User: An arginine projects from a helix in the middle of this site on a STAS domain-containing protein from Geobacteraceae. The binder is an antibody Fv, with each chain numbered sequentially.

The target: MTEIVFVNDNHITFQGSCSREEAAELHRALVCRLTELVERKAEQAELDLRQVDRIDACGCQLLALFLEDLRRHGITPAACQLGPELAAQVSLLGFSETFSVLPSL

The starting design: VH: QVQLVQSGAEVKKPGSSVKVSCKASGGLSSNSEISWVRQAPGQGLEWMGGIFLRLGITNYAQKFQGRVTITADESTSTAYMELSSLRSEDTAVYYCARNEITDPSVDFWGQGTLVTVSS VL: DIQMTQSPSSLSASVGDRVTITCRASQSVSKALNWYQQKPGKAPKLLIYAASSLQSGVPSRFSGSGSGTDFTLTISSLQPEDFATYYCQQQNYTPPTFGQGTKVEIK

What surrounds that arginine?

Model: Arg28 faces VL CDR-L3. To one side, VH covers target His27, Leu62 and Leu65; to the other, VL meets target Glu3, Arg33, Glu36 and Glu39. All structures here, and all verdicts on binding, come from computation rather than measurement.

User: VH Arg54, in CDR-H2, rests against target Leu65. What does R54I do?

Model: It brings a large predicted loss, with no reliable binding pose. Isoleucine ought to suit a leucine neighbor, so that contact alone does not explain the result. The starting design remains the running best.

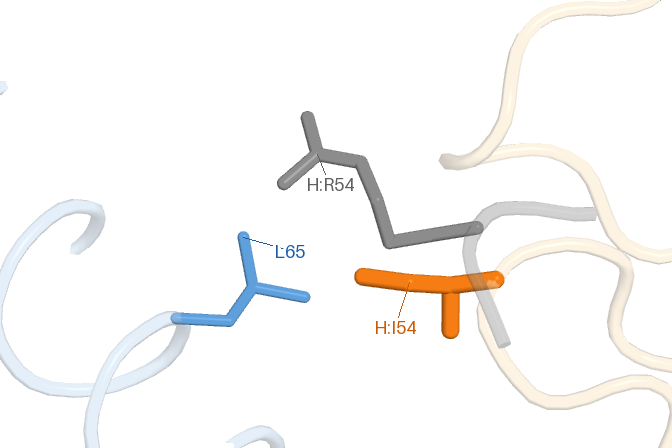
VH R54I near target Leu65, with the old side chain gray, the new one orange and target residues blue. Here and below, any dashes link polar atoms that lie close in one sampled model; the text goes by what most predictions agree on, which may be fewer bonds.

User: VH Thr102, in CDR-H3, lies against target Asp69 and makes a backbone hydrogen bond to His73. How does T102L fare?

Model: The predicted effect is strongly negative, and the complex cannot be modelled with confidence. A larger, wholly nonpolar side chain may fit poorly beside the aspartate.

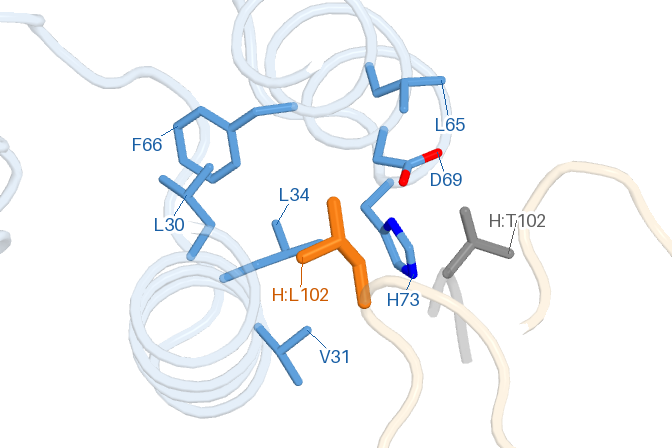
VH T102L among target residues including Leu65, Asp69 and His73.

User: And VL N92R? This CDR-L3 asparagine hydrogen-bonds to target Glu3 and Arg33.

Model: The mutant is predicted to bind more weakly, and its placement is uncertain. A neutral amide can partner both charges, whereas arginine might suit Glu3 but repel Arg33.

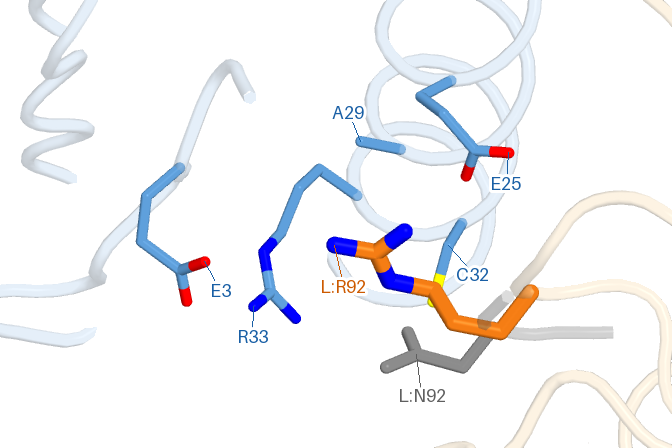
VL N92R with target residues including Glu3 and Arg33.

User: What about R54G, removing the VH side chain that touches target Leu65?

Model: The predicted loss is large, and no dependable pose emerges. Glycine gives up the side-chain contact and may also loosen the loop.

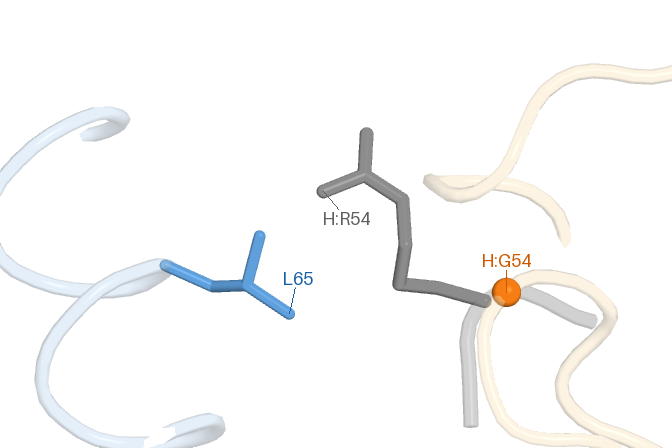
VH R54G laid onto the earlier design's pose, beside target Leu65.

User: VL Ser53, in CDR-L2, hydrogen-bonds to target Glu39. What happens with S53R?

Model: The predicted effect is neutral, so serine stays. Arginine forms a salt bridge with Glu39, but the cost of ordering and desolvating a long charged side chain may cancel the benefit.

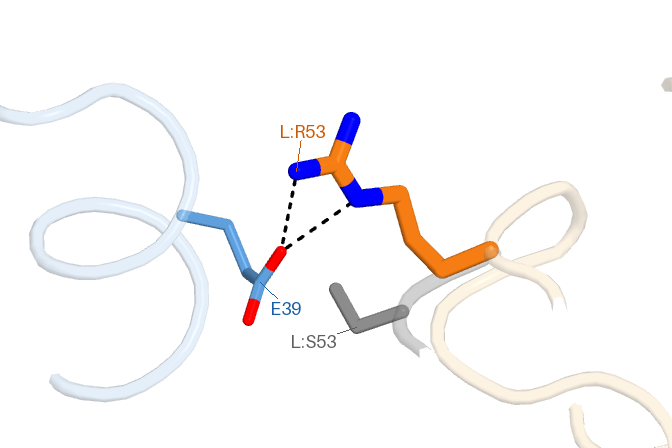
VL S53R and target Glu39.

User: VL Pro96, in CDR-L3, sits against target Arg28. What does P96S give?

Model: A large predicted loss, without a trustworthy pose. Small, polar serine probably offers too little nonpolar surface to the arginine's side chain.

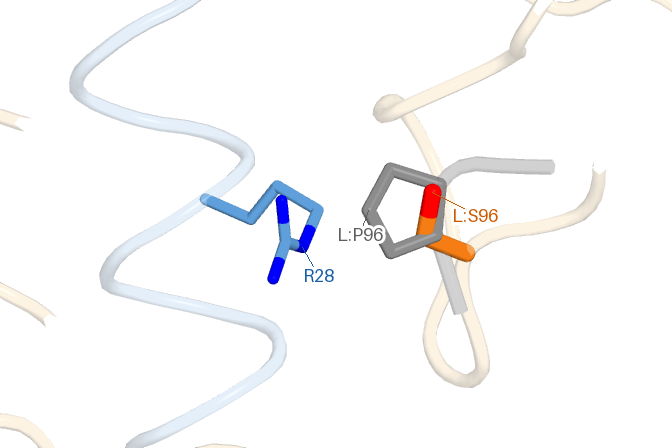
VL P96S and target Arg28.

User: How does R54Y compare, putting a ring where VH Arg54 meets target Leu65?

Model: It is predicted to bind far more weakly, with no convincing pose. Branched, minimal and aromatic replacements all fare badly. Arginine's charge or flexible reach may matter, though the contacts do not show how.

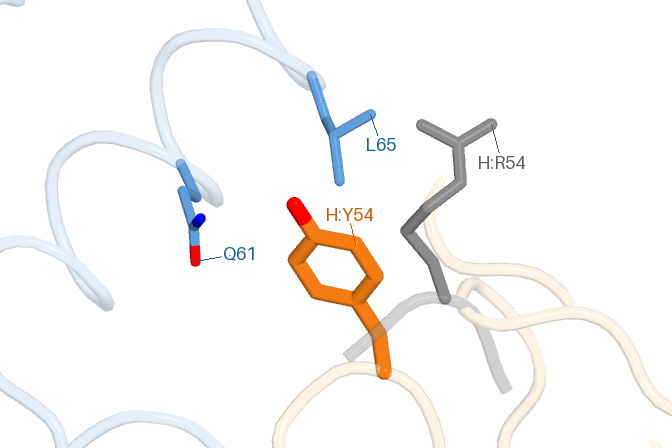
VH R54Y with target Gln61 and Leu65.

User: VL Tyr93, in CDR-L3, leans on target Met1. What follows from Y93S?

Model: The predicted effect is negative. Serine only grazes Arg28 and no longer covers Met1, which suggests that the broad ring is useful against the target's N-terminus.

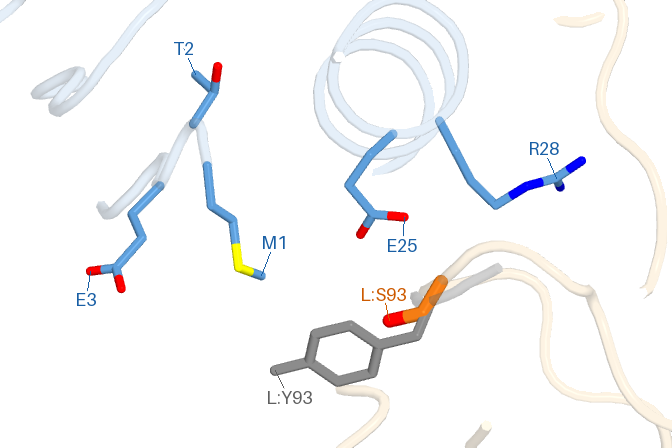
VL Y93S with target residues including Met1, Glu3 and Arg28.

User: Next door, VL Thr94 hydrogen-bonds to target Arg28. What about T94L?

Model: This is a predicted gain, and the mutant becomes the running best. Leucine nestles against Ala24, Glu25 and Arg28, while VL Ile2 picks up contact with target Met1. Broader packing along the helix apparently outweighs the hydrogen bond.

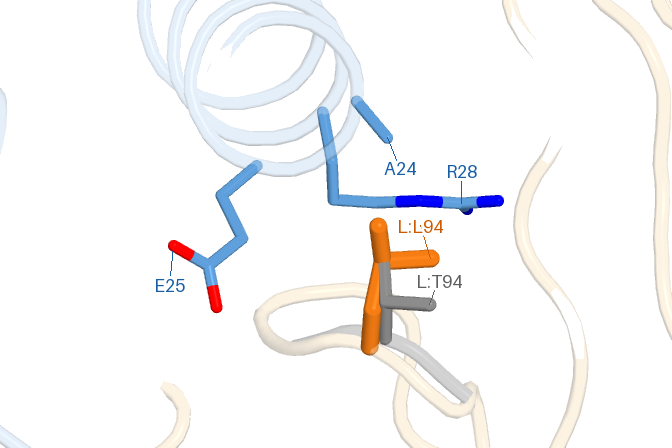
VL T94L with target Ala24, Glu25 and Arg28.

User: On that background, how does VL P96L fare, replacing the proline against target Arg28?

Model: It is predicted to bind more tightly, so the running best now carries both leucines. Leu96 keeps the Arg28 contact, although VL Gln91 loses its hydrogen bond to Arg28 and VL Leu94 leaves target Glu25. Taken with the serine mutant, this suggests that the position favors nonpolar bulk and does not need proline's rigidity.

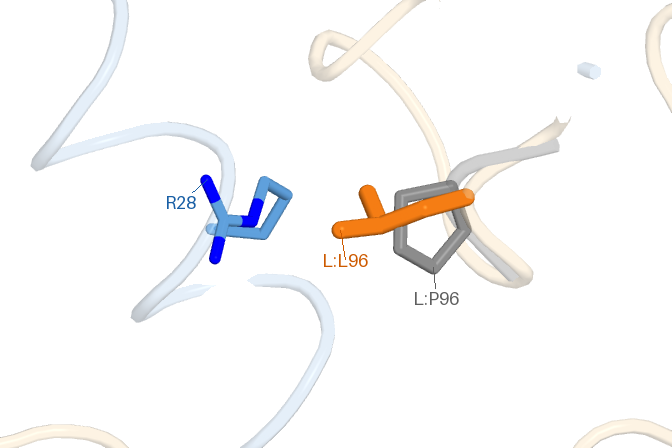
VL P96L and target Arg28.

User: VH Thr102 still contacts target Asp69 and bonds through its backbone to His73. What does T102L do in this design?

Model: It gives a predicted loss, so threonine stays. This time leucine is modelled against Asp69 and His73, but the hydrogen bond is gone. The extra bulk may shift the backbone, which could account for the losses on both backgrounds.

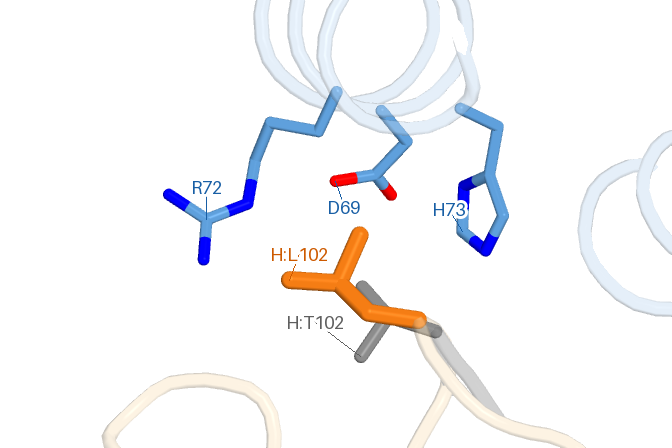
VH T102L with target Asp69, Arg72 and His73.

User: VH Ile101, also in CDR-H3, touches target His27 and Val31. And I101N?

Model: The predicted effect is positive, and this replacement joins the running best. Asparagine hydrogen-bonds to His27 while still touching Val31. A similarly sized polar side chain probably satisfies the histidine in a way isoleucine cannot.

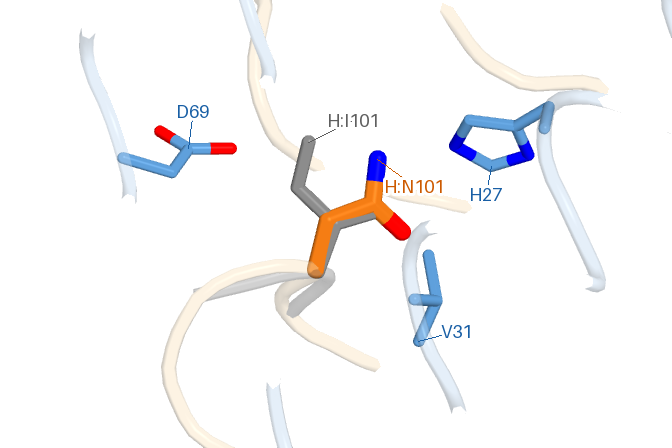
VH I101N with target His27, Val31 and Asp69.

User: VL Gln91, in CDR-L3, now only brushes target Arg28 and Cys32. What comes of Q91M?

Model: Predicted binding is about the same, and glutamine stays. Methionine is just as loosely engaged, which may explain the tolerance. Elsewhere, VH Thr102 gains contact with target Leu34, and VH Asn101 loses target Val31.

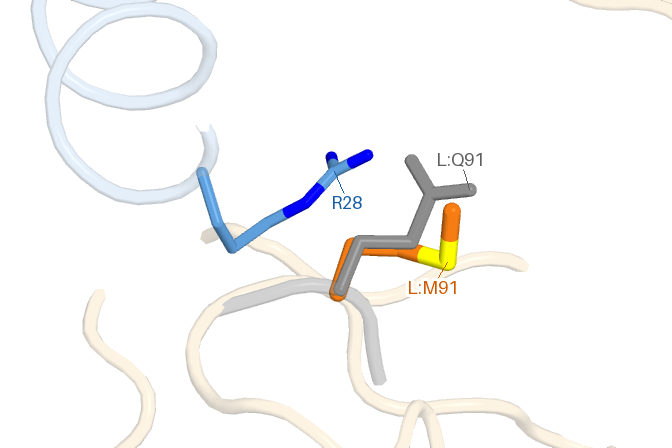
VL Q91M and target Arg28.

User: VH Ile34, in CDR-H1, has no lasting contact with the target. What does I34V do?

Model: The predicted effect is neutral, and the running best stands. Valine also stays clear of the target, so trimming this side chain probably matters little, even though VH Asn101 slips off target Val31.

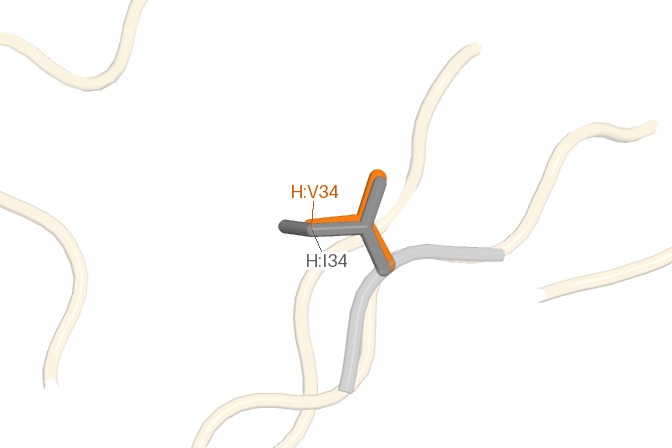
VH I34V, with no target residue close enough to be drawn.

User: Its neighbor VH Glu33 forms a salt bridge with target Arg28 in the running best. What about E33Y?

Model: That mutant is predicted to bind much more weakly and has no reliable pose. Tyrosine removes the arginine's countercharge and may also crowd the center of the interface. Glutamate stays.

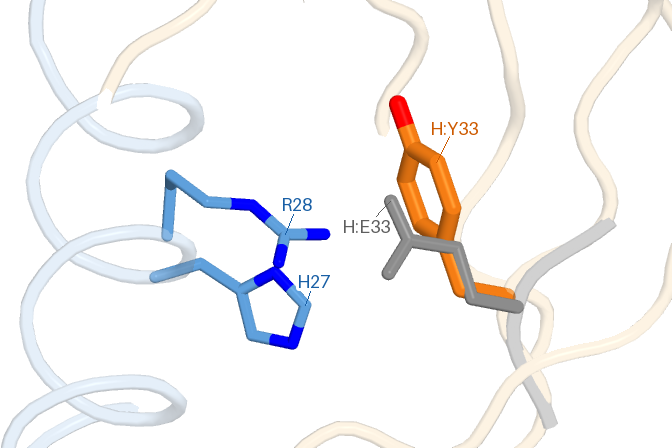
VH E33Y laid onto the earlier design's pose, with target His27 and Arg28.

User: VH Ile57, in CDR-H2, covers target Ala23, Ala24 and Leu62. How does I57L fare?

Model: There is no clear predicted gain or loss, so it is not carried forward. Leucine keeps Ala23 and Leu62 but drops Ala24. This nonpolar patch seems to accept different branching.

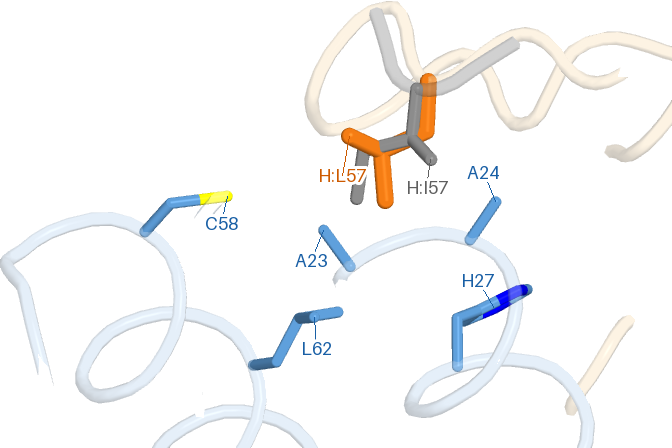
VH I57L with target residues including Ala23, Ala24 and Leu62.

User: VL Lys31, in CDR-L1, just skims target Glu36. What does K31S change?

Model: Predicted binding is essentially unchanged, and lysine stays. Serine skims Glu36 too, and VH Asn101 loses its contact with target Val31. The lysine's charge probably contributes little through so faint a contact.

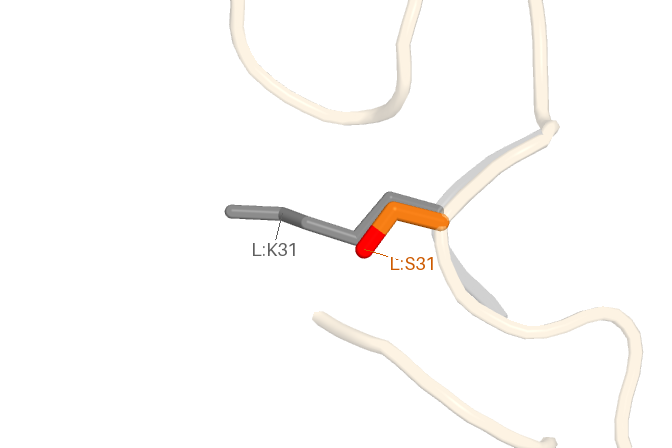
VL K31S, with no target residue close enough to be drawn.

User: And I57V, shortening the VH isoleucine over target Ala23, Ala24 and Leu62?

Model: The predicted effect is neutral, leaving the running best as it is. Valine holds the alanines but no longer reaches Leu62. As with leucine, partial coverage of the patch appears to be enough.

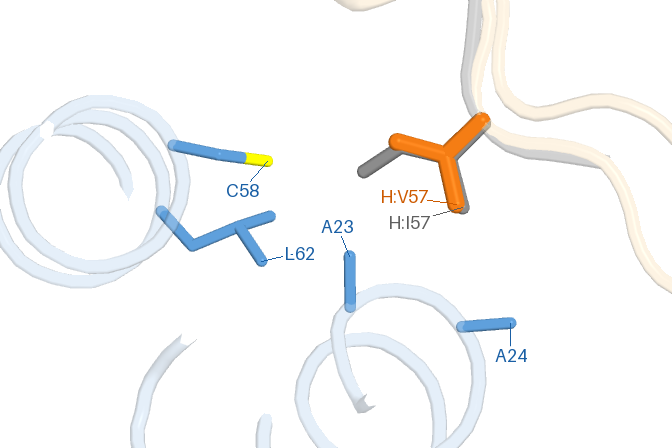
VH I57V with target Ala23, Ala24, Cys58 and Leu62.

User: Which design is best overall?

Model: The one carrying VL T94L, VL P96L and VH I101N. It is predicted to bind far more tightly than the starting design, with a confidently modelled interface.

Its sequence: VH: QVQLVQSGAEVKKPGSSVKVSCKASGGLSSNSEISWVRQAPGQGLEWMGGIFLRLGITNYAQKFQGRVTITADESTSTAYMELSSLRSEDTAVYYCARNENTDPSVDFWGQGTLVTVSS VL: DIQMTQSPSSLSASVGDRVTITCRASQSVSKALNWYQQKPGKAPKLLIYAASSLQSGVPSRFSGSGSGTDFTLTISSLQPEDFATYYCQQQNYLPLTFGQGTKVEIK

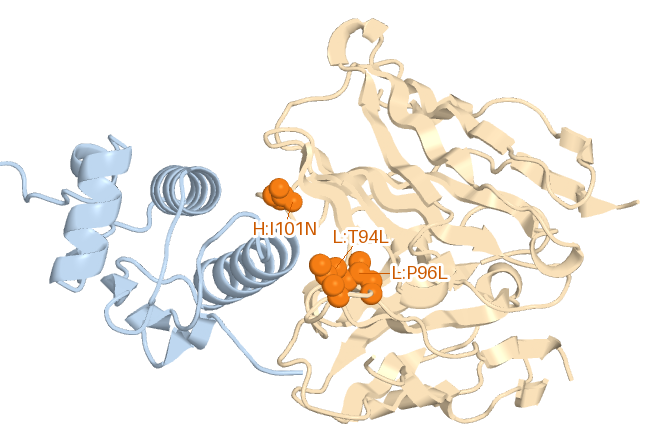
The whole final complex, with the target pale blue, the binder pale orange and the side chains that differ from the start as orange spheres.

User: So what does this target want from a binder?

Model: The predictions favor surrounding target Arg28 with both charge and nonpolar packing: glutamate at VH 33 and leucines at VL 94 and 96. They favor a hydrogen-bonding amide at VH 101 for target His27, and compact threonine at VH 102 beside Asp69 and His73. VL 92 does better with a neutral amide between target Glu3 and Arg33, and VL 93 with an aromatic ring over Met1.

Over the target's nonpolar patch, VH 57 accepts isoleucine, leucine or valine, but VH 54 prefers arginine to every replacement tried. VH Phe52 and Leu55 also cover that patch, though their importance is untested.

The predictions argue against replacing VH Arg54, putting tyrosine at VH 33 or leucine at VH 102, adding arginine at VL 92, and shrinking VL 93 or 96 to serine. An added salt bridge to target Glu39 brings no predicted gain, and neither do the replacements tried at the loosely engaged VL 31, VL 91 and VH 34.